The target is a DUF6299 domain-containing protein from Streptomyces.

Target sequence: MTETVTVDAPARLAADGNVTVSGTYRCADSKGPTFVSSSIGQKDSTNRYAIGGTVAECDGKVHRWENKSKPAPATLKRGKADVEATIVELRPMEGLGGLPLPHFHAALKKNVTLSKA

Starting minibinder sequence: DIYEFFKGRGFDIEELLEEAEEIAKELEFTEEEKKRAIEAIIKFLERLEKEKDEEYIRRSMNTLKNILRPILEVRKEIFEEERKRQ

In silico complex, binder last:
Amino acid sequence: MTETVTVDAPARLAADGNVTVSGTYRCADSKGPTFVSSSIGQKDSTNRYAIGGTVAECDGKVHRWENKSKPAPATLKRGKADVEATIVELRPMEGLGGLPLPHFHAALKKNVTLSKA
Amino acid sequence: DIYEFFKGRGFDIEELLEEAEEIAKELEFTEEEKKRAIEAIIKFLERLEKEKDEEYIRRSMNTLKNILRPILEVRKEIFEEERKRQ
Repeated sequence: MTETVTVDAPARLAADGNVTVSGTYRCADSKGPTFVSSSIGQKDSTNRYAIGGTVAECDGKVHRWENKSKPAPATLKRGKADVEATIVELRPMEGLGGLPLPHFHAALKKNVTLSKA
Repeated sequence: DIYEFFKGRGFDIEELLEEAEEIAKELEFTEEEKKRAIEAIIKFLERLEKEKDEEYIRRSMNTLKNILRPILEVRKEIFEEERKRQ
């Protein structure tokens, strides 16, 4: 079984500053809480902006994900951008008080257009 | 010490922990649950500080920032299950 995460083009920038990124995912054999994590960046900036996270169902079926967040200020603009999306499982480790470490099921970094929402 | 390590890599631990406390308050953690959750985050960062793979460190920190709320939501469920067993 192939685990995958995809990113839709375009990503959306709303007038209020909210950024929406979306796509599909498929995962299996998860032993703990699992999420689709995403971030967005632009070539003219050294900063990457976290765009939320979605709880993932790792049942072998294809699902959609959508993350929406209002990142820091107006440094993002319409045009070329890149999105990194990961399927990440949090697996408990001994000695961490129950806080698990990340285990990555899939990752994709994709060039997109950040378009008017 | 972890504060300087991560700040040198572009991550503000104070800001992260403040956000974690804010989320814990919204999720109605008890003071003890909040303390335990914050301590667990700090221990995770201490382990990450010892990693040699810089890409893994970057990905892990970005991921932690990206999904902090879901992480705490799951942690709250664990705390609630612990109380049921008491």

Every structure and every effect described here comes from computational prediction, not measurement.

## Mutant 1: A40G

Binder Ala40, in helix 3, rests against target Leu99. Removing its methyl group is expected to enhance affinity, and A40G becomes the reference. Gly40 forms a backbone-to-backbone hydrogen bond with Leu99, while binder Arg47 and Leu48 reach target Leu101. Glycine probably lets the chains approach more closely.

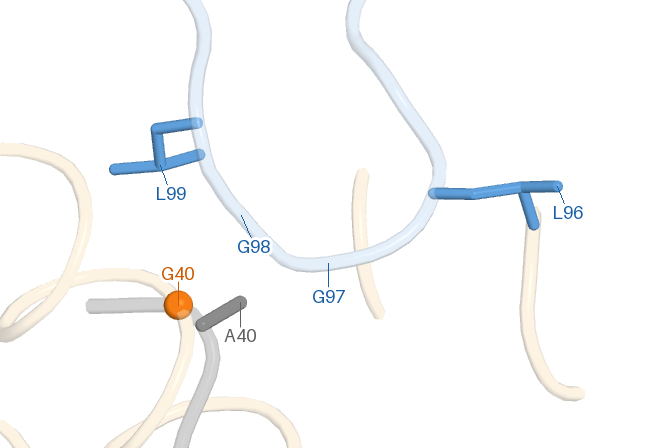
A40G beside target Leu96 to Leu99, with the old side chain gray, the new residue orange and the target's residues blue. The close-ups each come from a single predicted structure, whose polar contacts are dashed; the text goes by what most predictions agree on, which may be fewer bonds.

## Mutant 2: Y56F

In helix 4, binder Tyr56 touches target Phe104 and hydrogen-bonds to the Pro102 backbone. Y56F is expected to reduce affinity and is discarded. The ring still meets Phe104, but the bond disappears, the pose shifts and helix 3 loses contacts, suggesting that the hydroxyl helps position the binder.

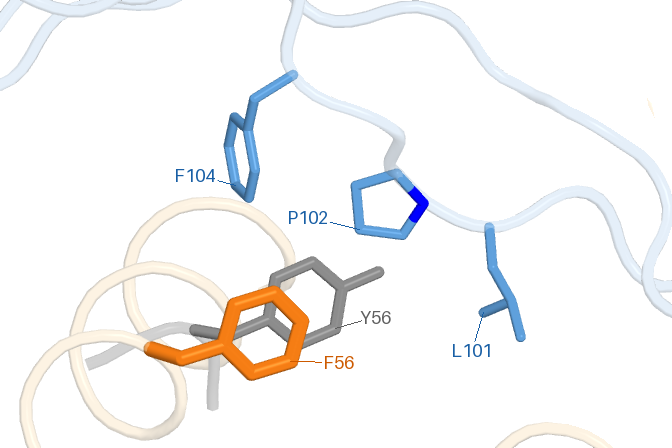
Y56F with target Leu101, Pro102 and Phe104.

## Mutant 3: F44Y and R75F

Binder Phe44 lies along target Leu99 to Pro102, while binder Arg75 only grazes target Gly95, Gly98 and Leu99. Together the replacements are expected to enhance affinity, and both are kept. In a shifted pose, Tyr44 meets target Met93, Leu101 and Pro102, and Phe75 covers Leu99 and Pro100. Aromatic rings plausibly suit this nonpolar stretch, though this comparison cannot separate their contributions.

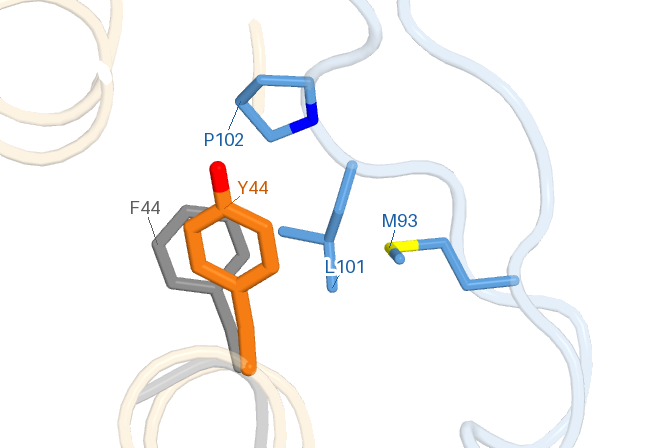
F44Y with target Met93, Leu101 and Pro102, the old binder superimposed on the new pose.

## Mutant 4: R59F and I78G

Binder Arg59 forms a salt bridge with target Glu84 and lies across Thr86, Phe104 and Ala107; binder Ile78 touches target Pro100. The pair is expected to reduce affinity sharply, so the reference stands. Phe59 retains some packing but cannot pair with the acid, and Gly78 loses Pro100. Either loss could be responsible.

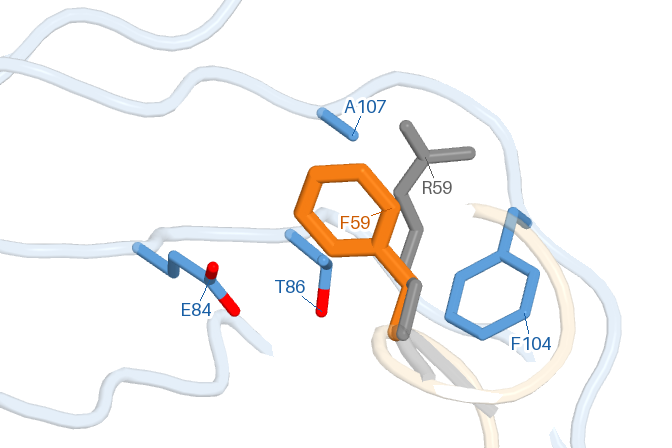
R59F with target Glu84, Thr86, Phe104 and Ala107.

## Mutant 5: R36Y and G40K

Binder Arg36 hydrogen-bonds to the target's Gly97 backbone and touches Leu99, while binder Gly40 makes only glancing contact. These replacements are expected to reduce affinity greatly and are dropped. Tyr36 keeps Leu99 without the bond, and Lys40 meets target Leu96 and Leu99, perhaps placing unwelcome bulk and charge between the leucines.

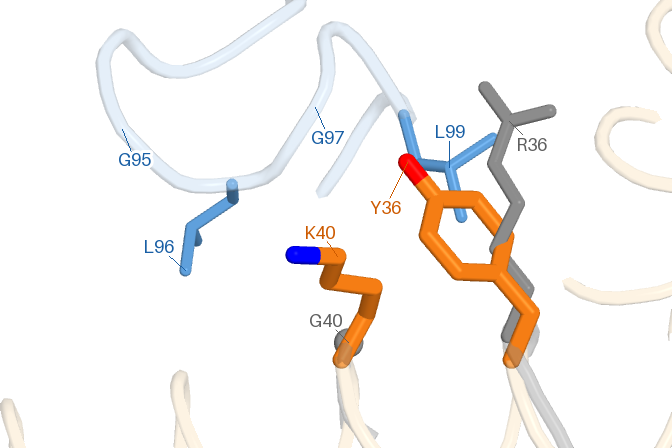
G40K and R36Y near target Leu96, Gly97 and Leu99.

## Mutant 6: N62V

Binder Asn62, in helix 4, scarcely reaches target Arg48 and Glu84. Valine here is expected to enhance affinity, giving a new reference. It settles against target Ser39 and Ala50, and binder Thr63 and Leu64 gain contact with target Pro102. A compact nonpolar residue seems to suit this strand surface.

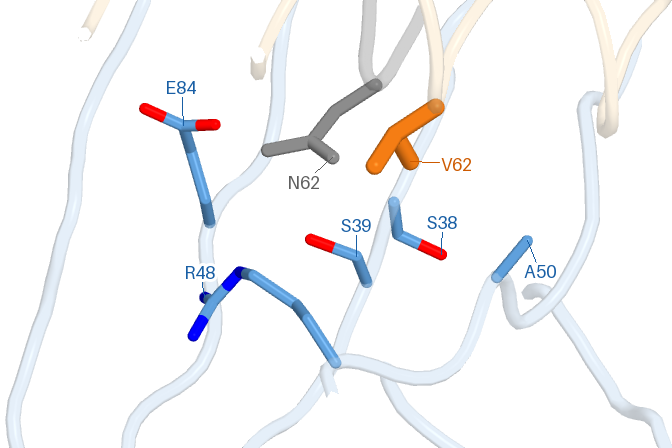
N62V with target Ser39, Arg48, Ala50 and Glu84.

## Mutant 7: R59M and F75L

Binder Arg59 pairs with target Glu84, and binder Phe75 covers target Leu99 and Pro100. A large reduction in affinity is expected from replacing both, and neither replacement is kept. Met59 and Leu75 preserve the nonpolar partners, but the salt bridge goes, along with contacts from binder Arg58, Val62 and Thr63. The missing charge is a likely cause, though the smaller Leu75 may contribute.

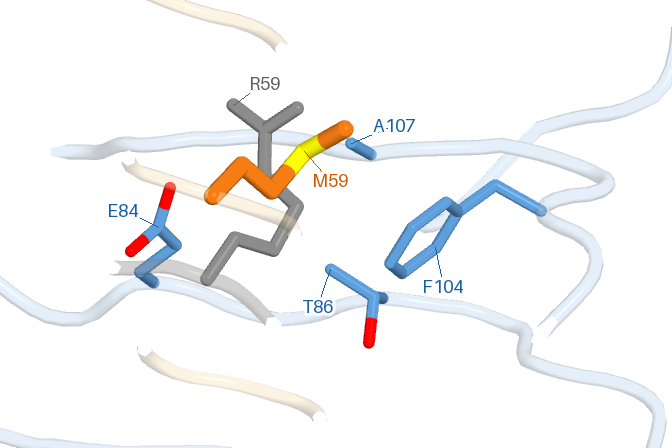
R59M with target Glu84, Thr86, Phe104 and Ala107.

## Mutant 8: E55N and V62A

Binder Glu55 sits near the like-charged target Glu84, and binder Val62 touches target Ser39 and Ala50. This mutant is expected to leave affinity about unchanged, so the reference stays. Asn55 makes no lasting contact and Ala62 only brushes the surface. Relief of repulsion may offset lost packing, or both effects may be small.

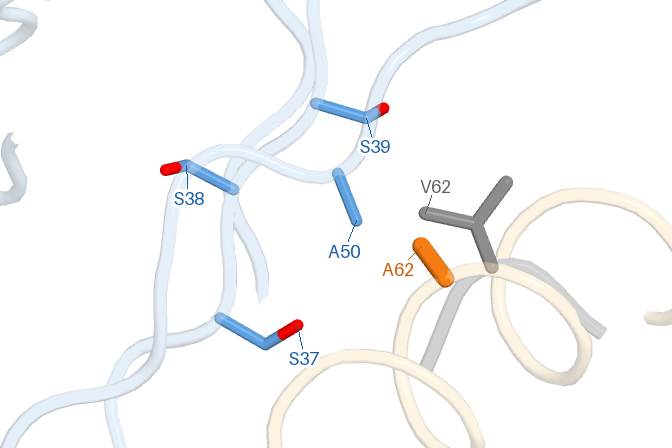
V62A with target Ser37, Ser38, Ser39 and Ala50.

## Mutant 9: Y44R and I71S

Binder Tyr44 contacts target Met93, Leu101 and Pro102; binder Ile71 contacts target Leu90 and Pro102. The combination is expected to reduce affinity severely and is set aside. Arg44 trades that packing for a hydrogen bond to the target's Pro100 backbone, and Ser71 hardly reaches Leu90. Polar side chains probably cover this hydrophobic patch poorly.

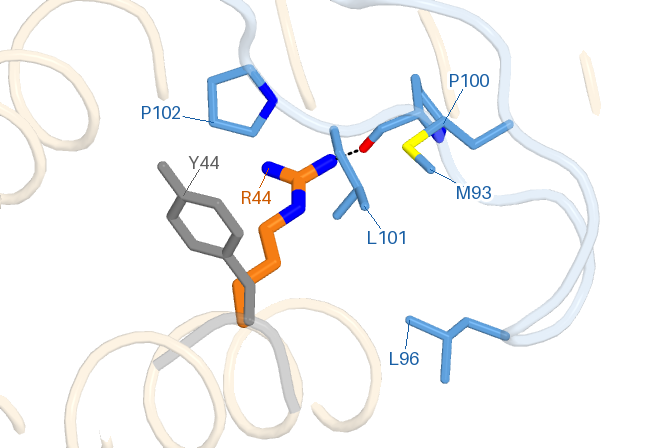
Y44R with target Met93, Pro100, Leu101 and Pro102.

## Mutant 10: Y44F

Binder Tyr44, against target Met93, Leu101 and Pro102, returns to its starting identity. This alone is expected to reduce affinity greatly, so tyrosine stays. Phe44 touches the same residues: the hydroxyl matters to the prediction, but the contacts do not explain why.

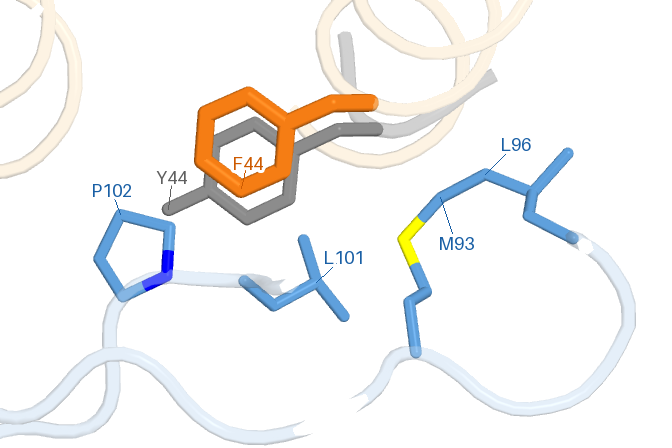
Y44F with target Met93, Leu96, Leu101 and Pro102.

## Mutant 11: P70R and F75V

Binder Pro70 rests on target Phe35, and binder Phe75 on target Leu99 and Pro100. Expected affinity is much reduced, and the mutant is discarded. Both new residues keep those partners, and Arg70 adds a hydrogen bond to the target's Gly53 backbone. However, binder Arg58, Val62 and Thr63 lose contacts, suggesting that helix 4 sits less snugly.

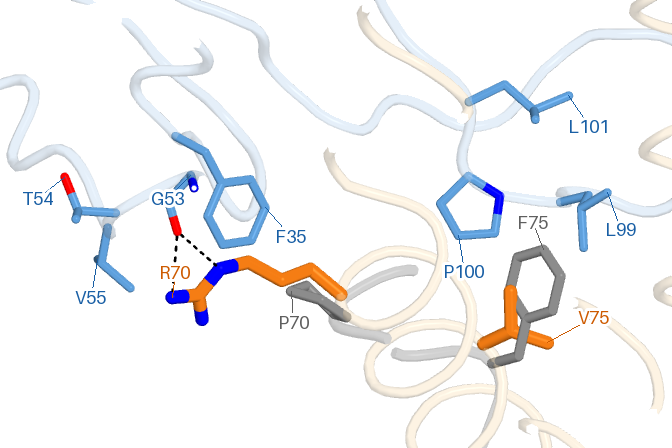
P70R and F75V with target Phe35, Gly53, Leu99 and Pro100.

## Mutant 12: R59Q and F79W

Binder Arg59 bridges to target Glu84, while binder Phe79 touches target Leu99. These replacements are expected to reduce affinity substantially and are not retained. Trp79 still meets Leu99, but Gln59 loses target Glu84 and Ala107. The salt bridge again looks important, although Arg59 has not been replaced alone.

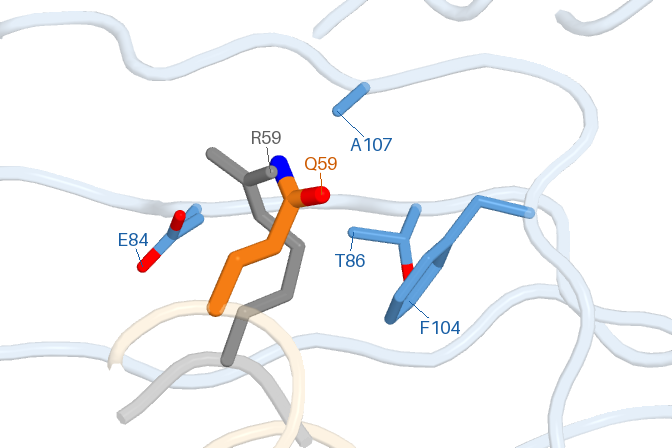
R59Q with target Glu84, Thr86, Phe104 and Ala107.

## Mutant 13: P70A

Binder Pro70 lies within helix 4, facing target Phe35. Alanine is expected to reduce affinity, so proline remains. Ala70 also touches Phe35, leaving no obvious explanation in the contacts. The proline ring may fit the aromatic face better, or bend the helix usefully.

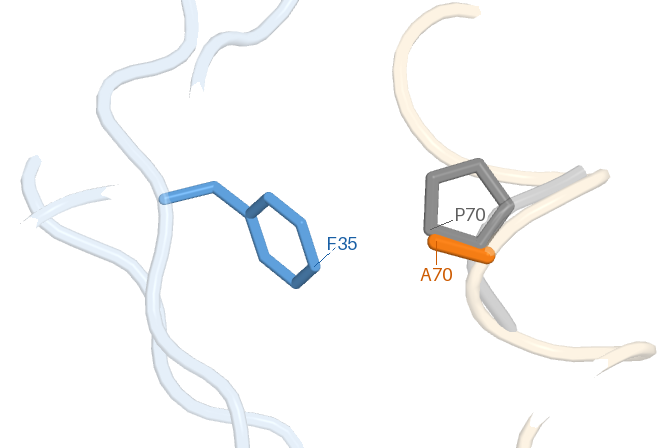
P70A beside target Phe35.

## Mutant 14: R36N and F79D

Binder Arg36 and Phe79 both touch target Leu99, and Arg36 also bonds to the target's Gly97 backbone. The mutant is expected to reduce affinity, leaving the reference in place. Neither Asn36 nor Asp79 engages the target steadily, probably because both are shorter and too polar for the leucine.

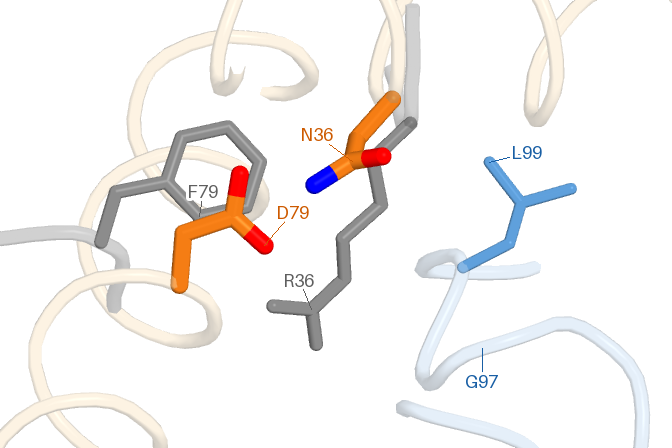
R36N and F79D with target Gly97 and Leu99.

## Mutant 15: R47W and E55W

Binder Arg47 hydrogen-bonds to the target's Glu94 backbone, and binder Glu55 lies near target Glu84. Little change in affinity is expected, and the tryptophans are not adopted. Trp47 meets target Met93; Trp55 contacts target Arg48 and Lys109 and hydrogen-bonds to Glu84. These gains may be cancelled by losing the Glu94 bond and binder Arg58's salt bridge to Glu84.

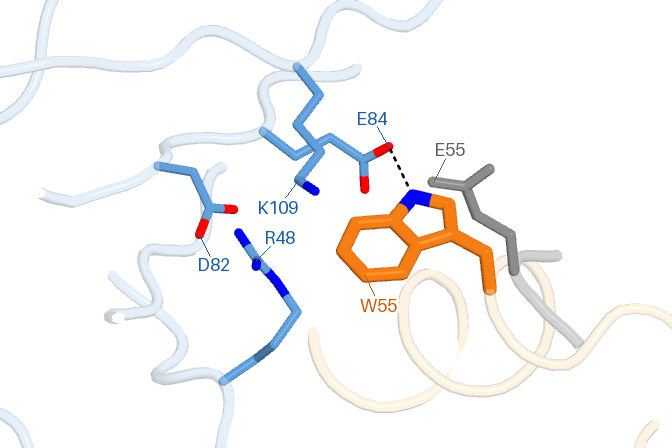
E55W with target Arg48, Asp82, Glu84 and Lys109.

## Mutant 16: N66Q

Binder Asn66 hydrogen-bonds to target Ser37 and the backbones of Ser38 and Gly52. Lengthening it to glutamine is expected to reduce affinity, so asparagine stays. Gln66 keeps the Ser37 bond and packing against target Ala50 but loses the backbone bonds. The extra methylene probably carries the amide out of register.

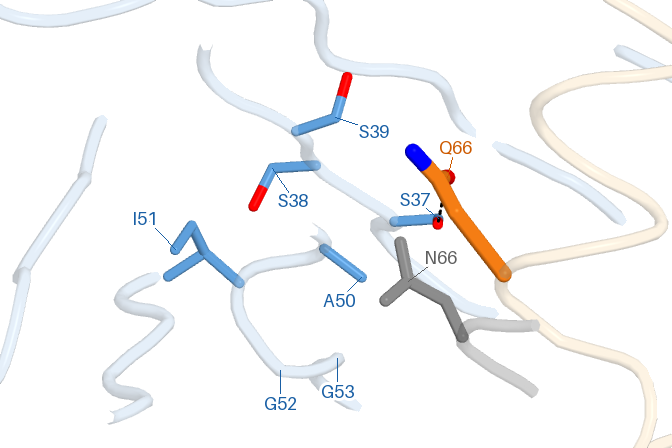
N66Q with target Ser37, Ser38, Ala50 and Gly52.

## Mutant 17: I41L and R58T

Binder Ile41 has no stable target contact in the reference. Binder Arg58 pairs with target Glu84 but also lies near the target's positive Arg48 and Lys109. The replacements are expected to enhance affinity, and both enter the reference. Leu41 grazes target Leu101, while Thr58 still touches Arg48. Removing repulsion may outweigh the lost salt bridge, though neither replacement is tested separately.

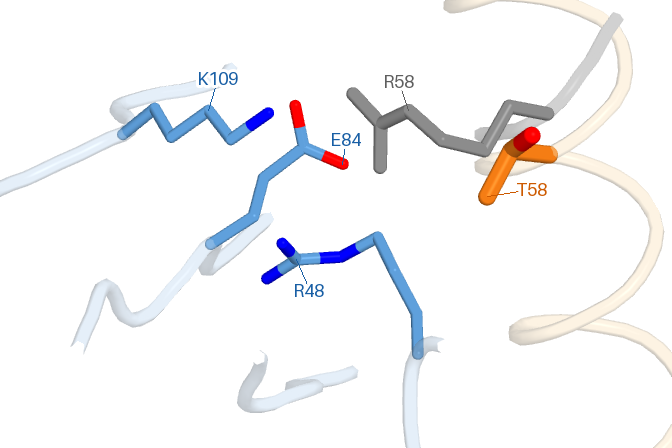
R58T with target Arg48, Glu84 and Lys109.

## Mutant 18: D1N and E14G

Binder Asp1, at the N-terminus, and Glu14, in helix 2, have no steady target partners. Replacing them is expected to leave affinity essentially unchanged, and the reference stands. Asn1 and Gly14 make no lasting contact either, consistent with positions outside the interface.

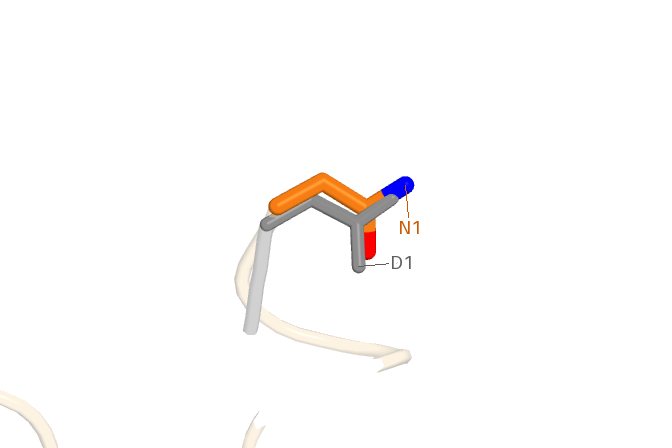
D1N, with no target residue near enough to draw.

## What the predictions favor

The best design is mutant 17, carrying A40G, I41L, F44Y, R58T, N62V and R75F. Together these are expected to enhance affinity greatly over the start, and the interface is confidently predicted.

Final sequence: DIYEFFKGRGFDIEELLEEAEEIAKELEFTEEEKKRAIEGLIKYLERLEKEKDEEYITRSMVTLKNILRPILEVFKEIFEEERKRQ

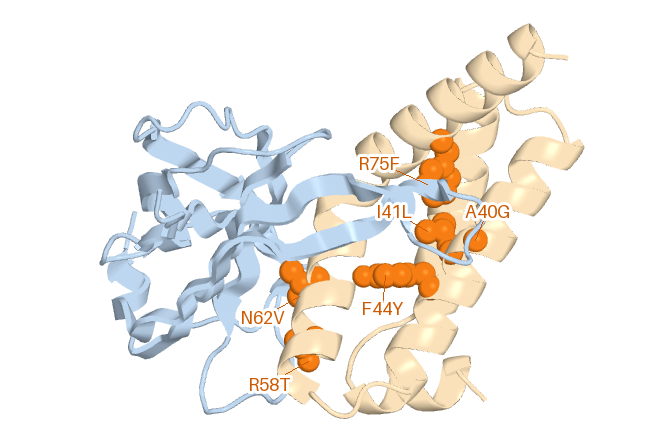
The final complex, with the target pale blue, the binder pale orange and side chains that differ from the start as orange spheres.

The predictions favor a binder that covers the target's largely hydrophobic stretch from Leu90 to Phe104. On the binder, that means tyrosine rather than phenylalanine at 44 and 56 and, judging from paired replacements, bulky nonpolar residues at 71, 75, 78 and 79. Glycine is preferred at binder position 40, and binder Arg36 supplies a hydrogen bond to the target's backbone.

Across the target's strands, the favored binder residues are arginine at 59 for target Glu84, valine at 62 for target Ser39 and Ala50, asparagine at 66 for the target's backbone, and proline at 70 for target Phe35. Neutral threonine at 58, alongside leucine at 41, is favored near the target's positive residues. The changes to avoid are removing the charge at 59, lengthening the amide at 66, dropping either tyrosine hydroxyl, and putting small or charged residues in place of the hydrophobic cover.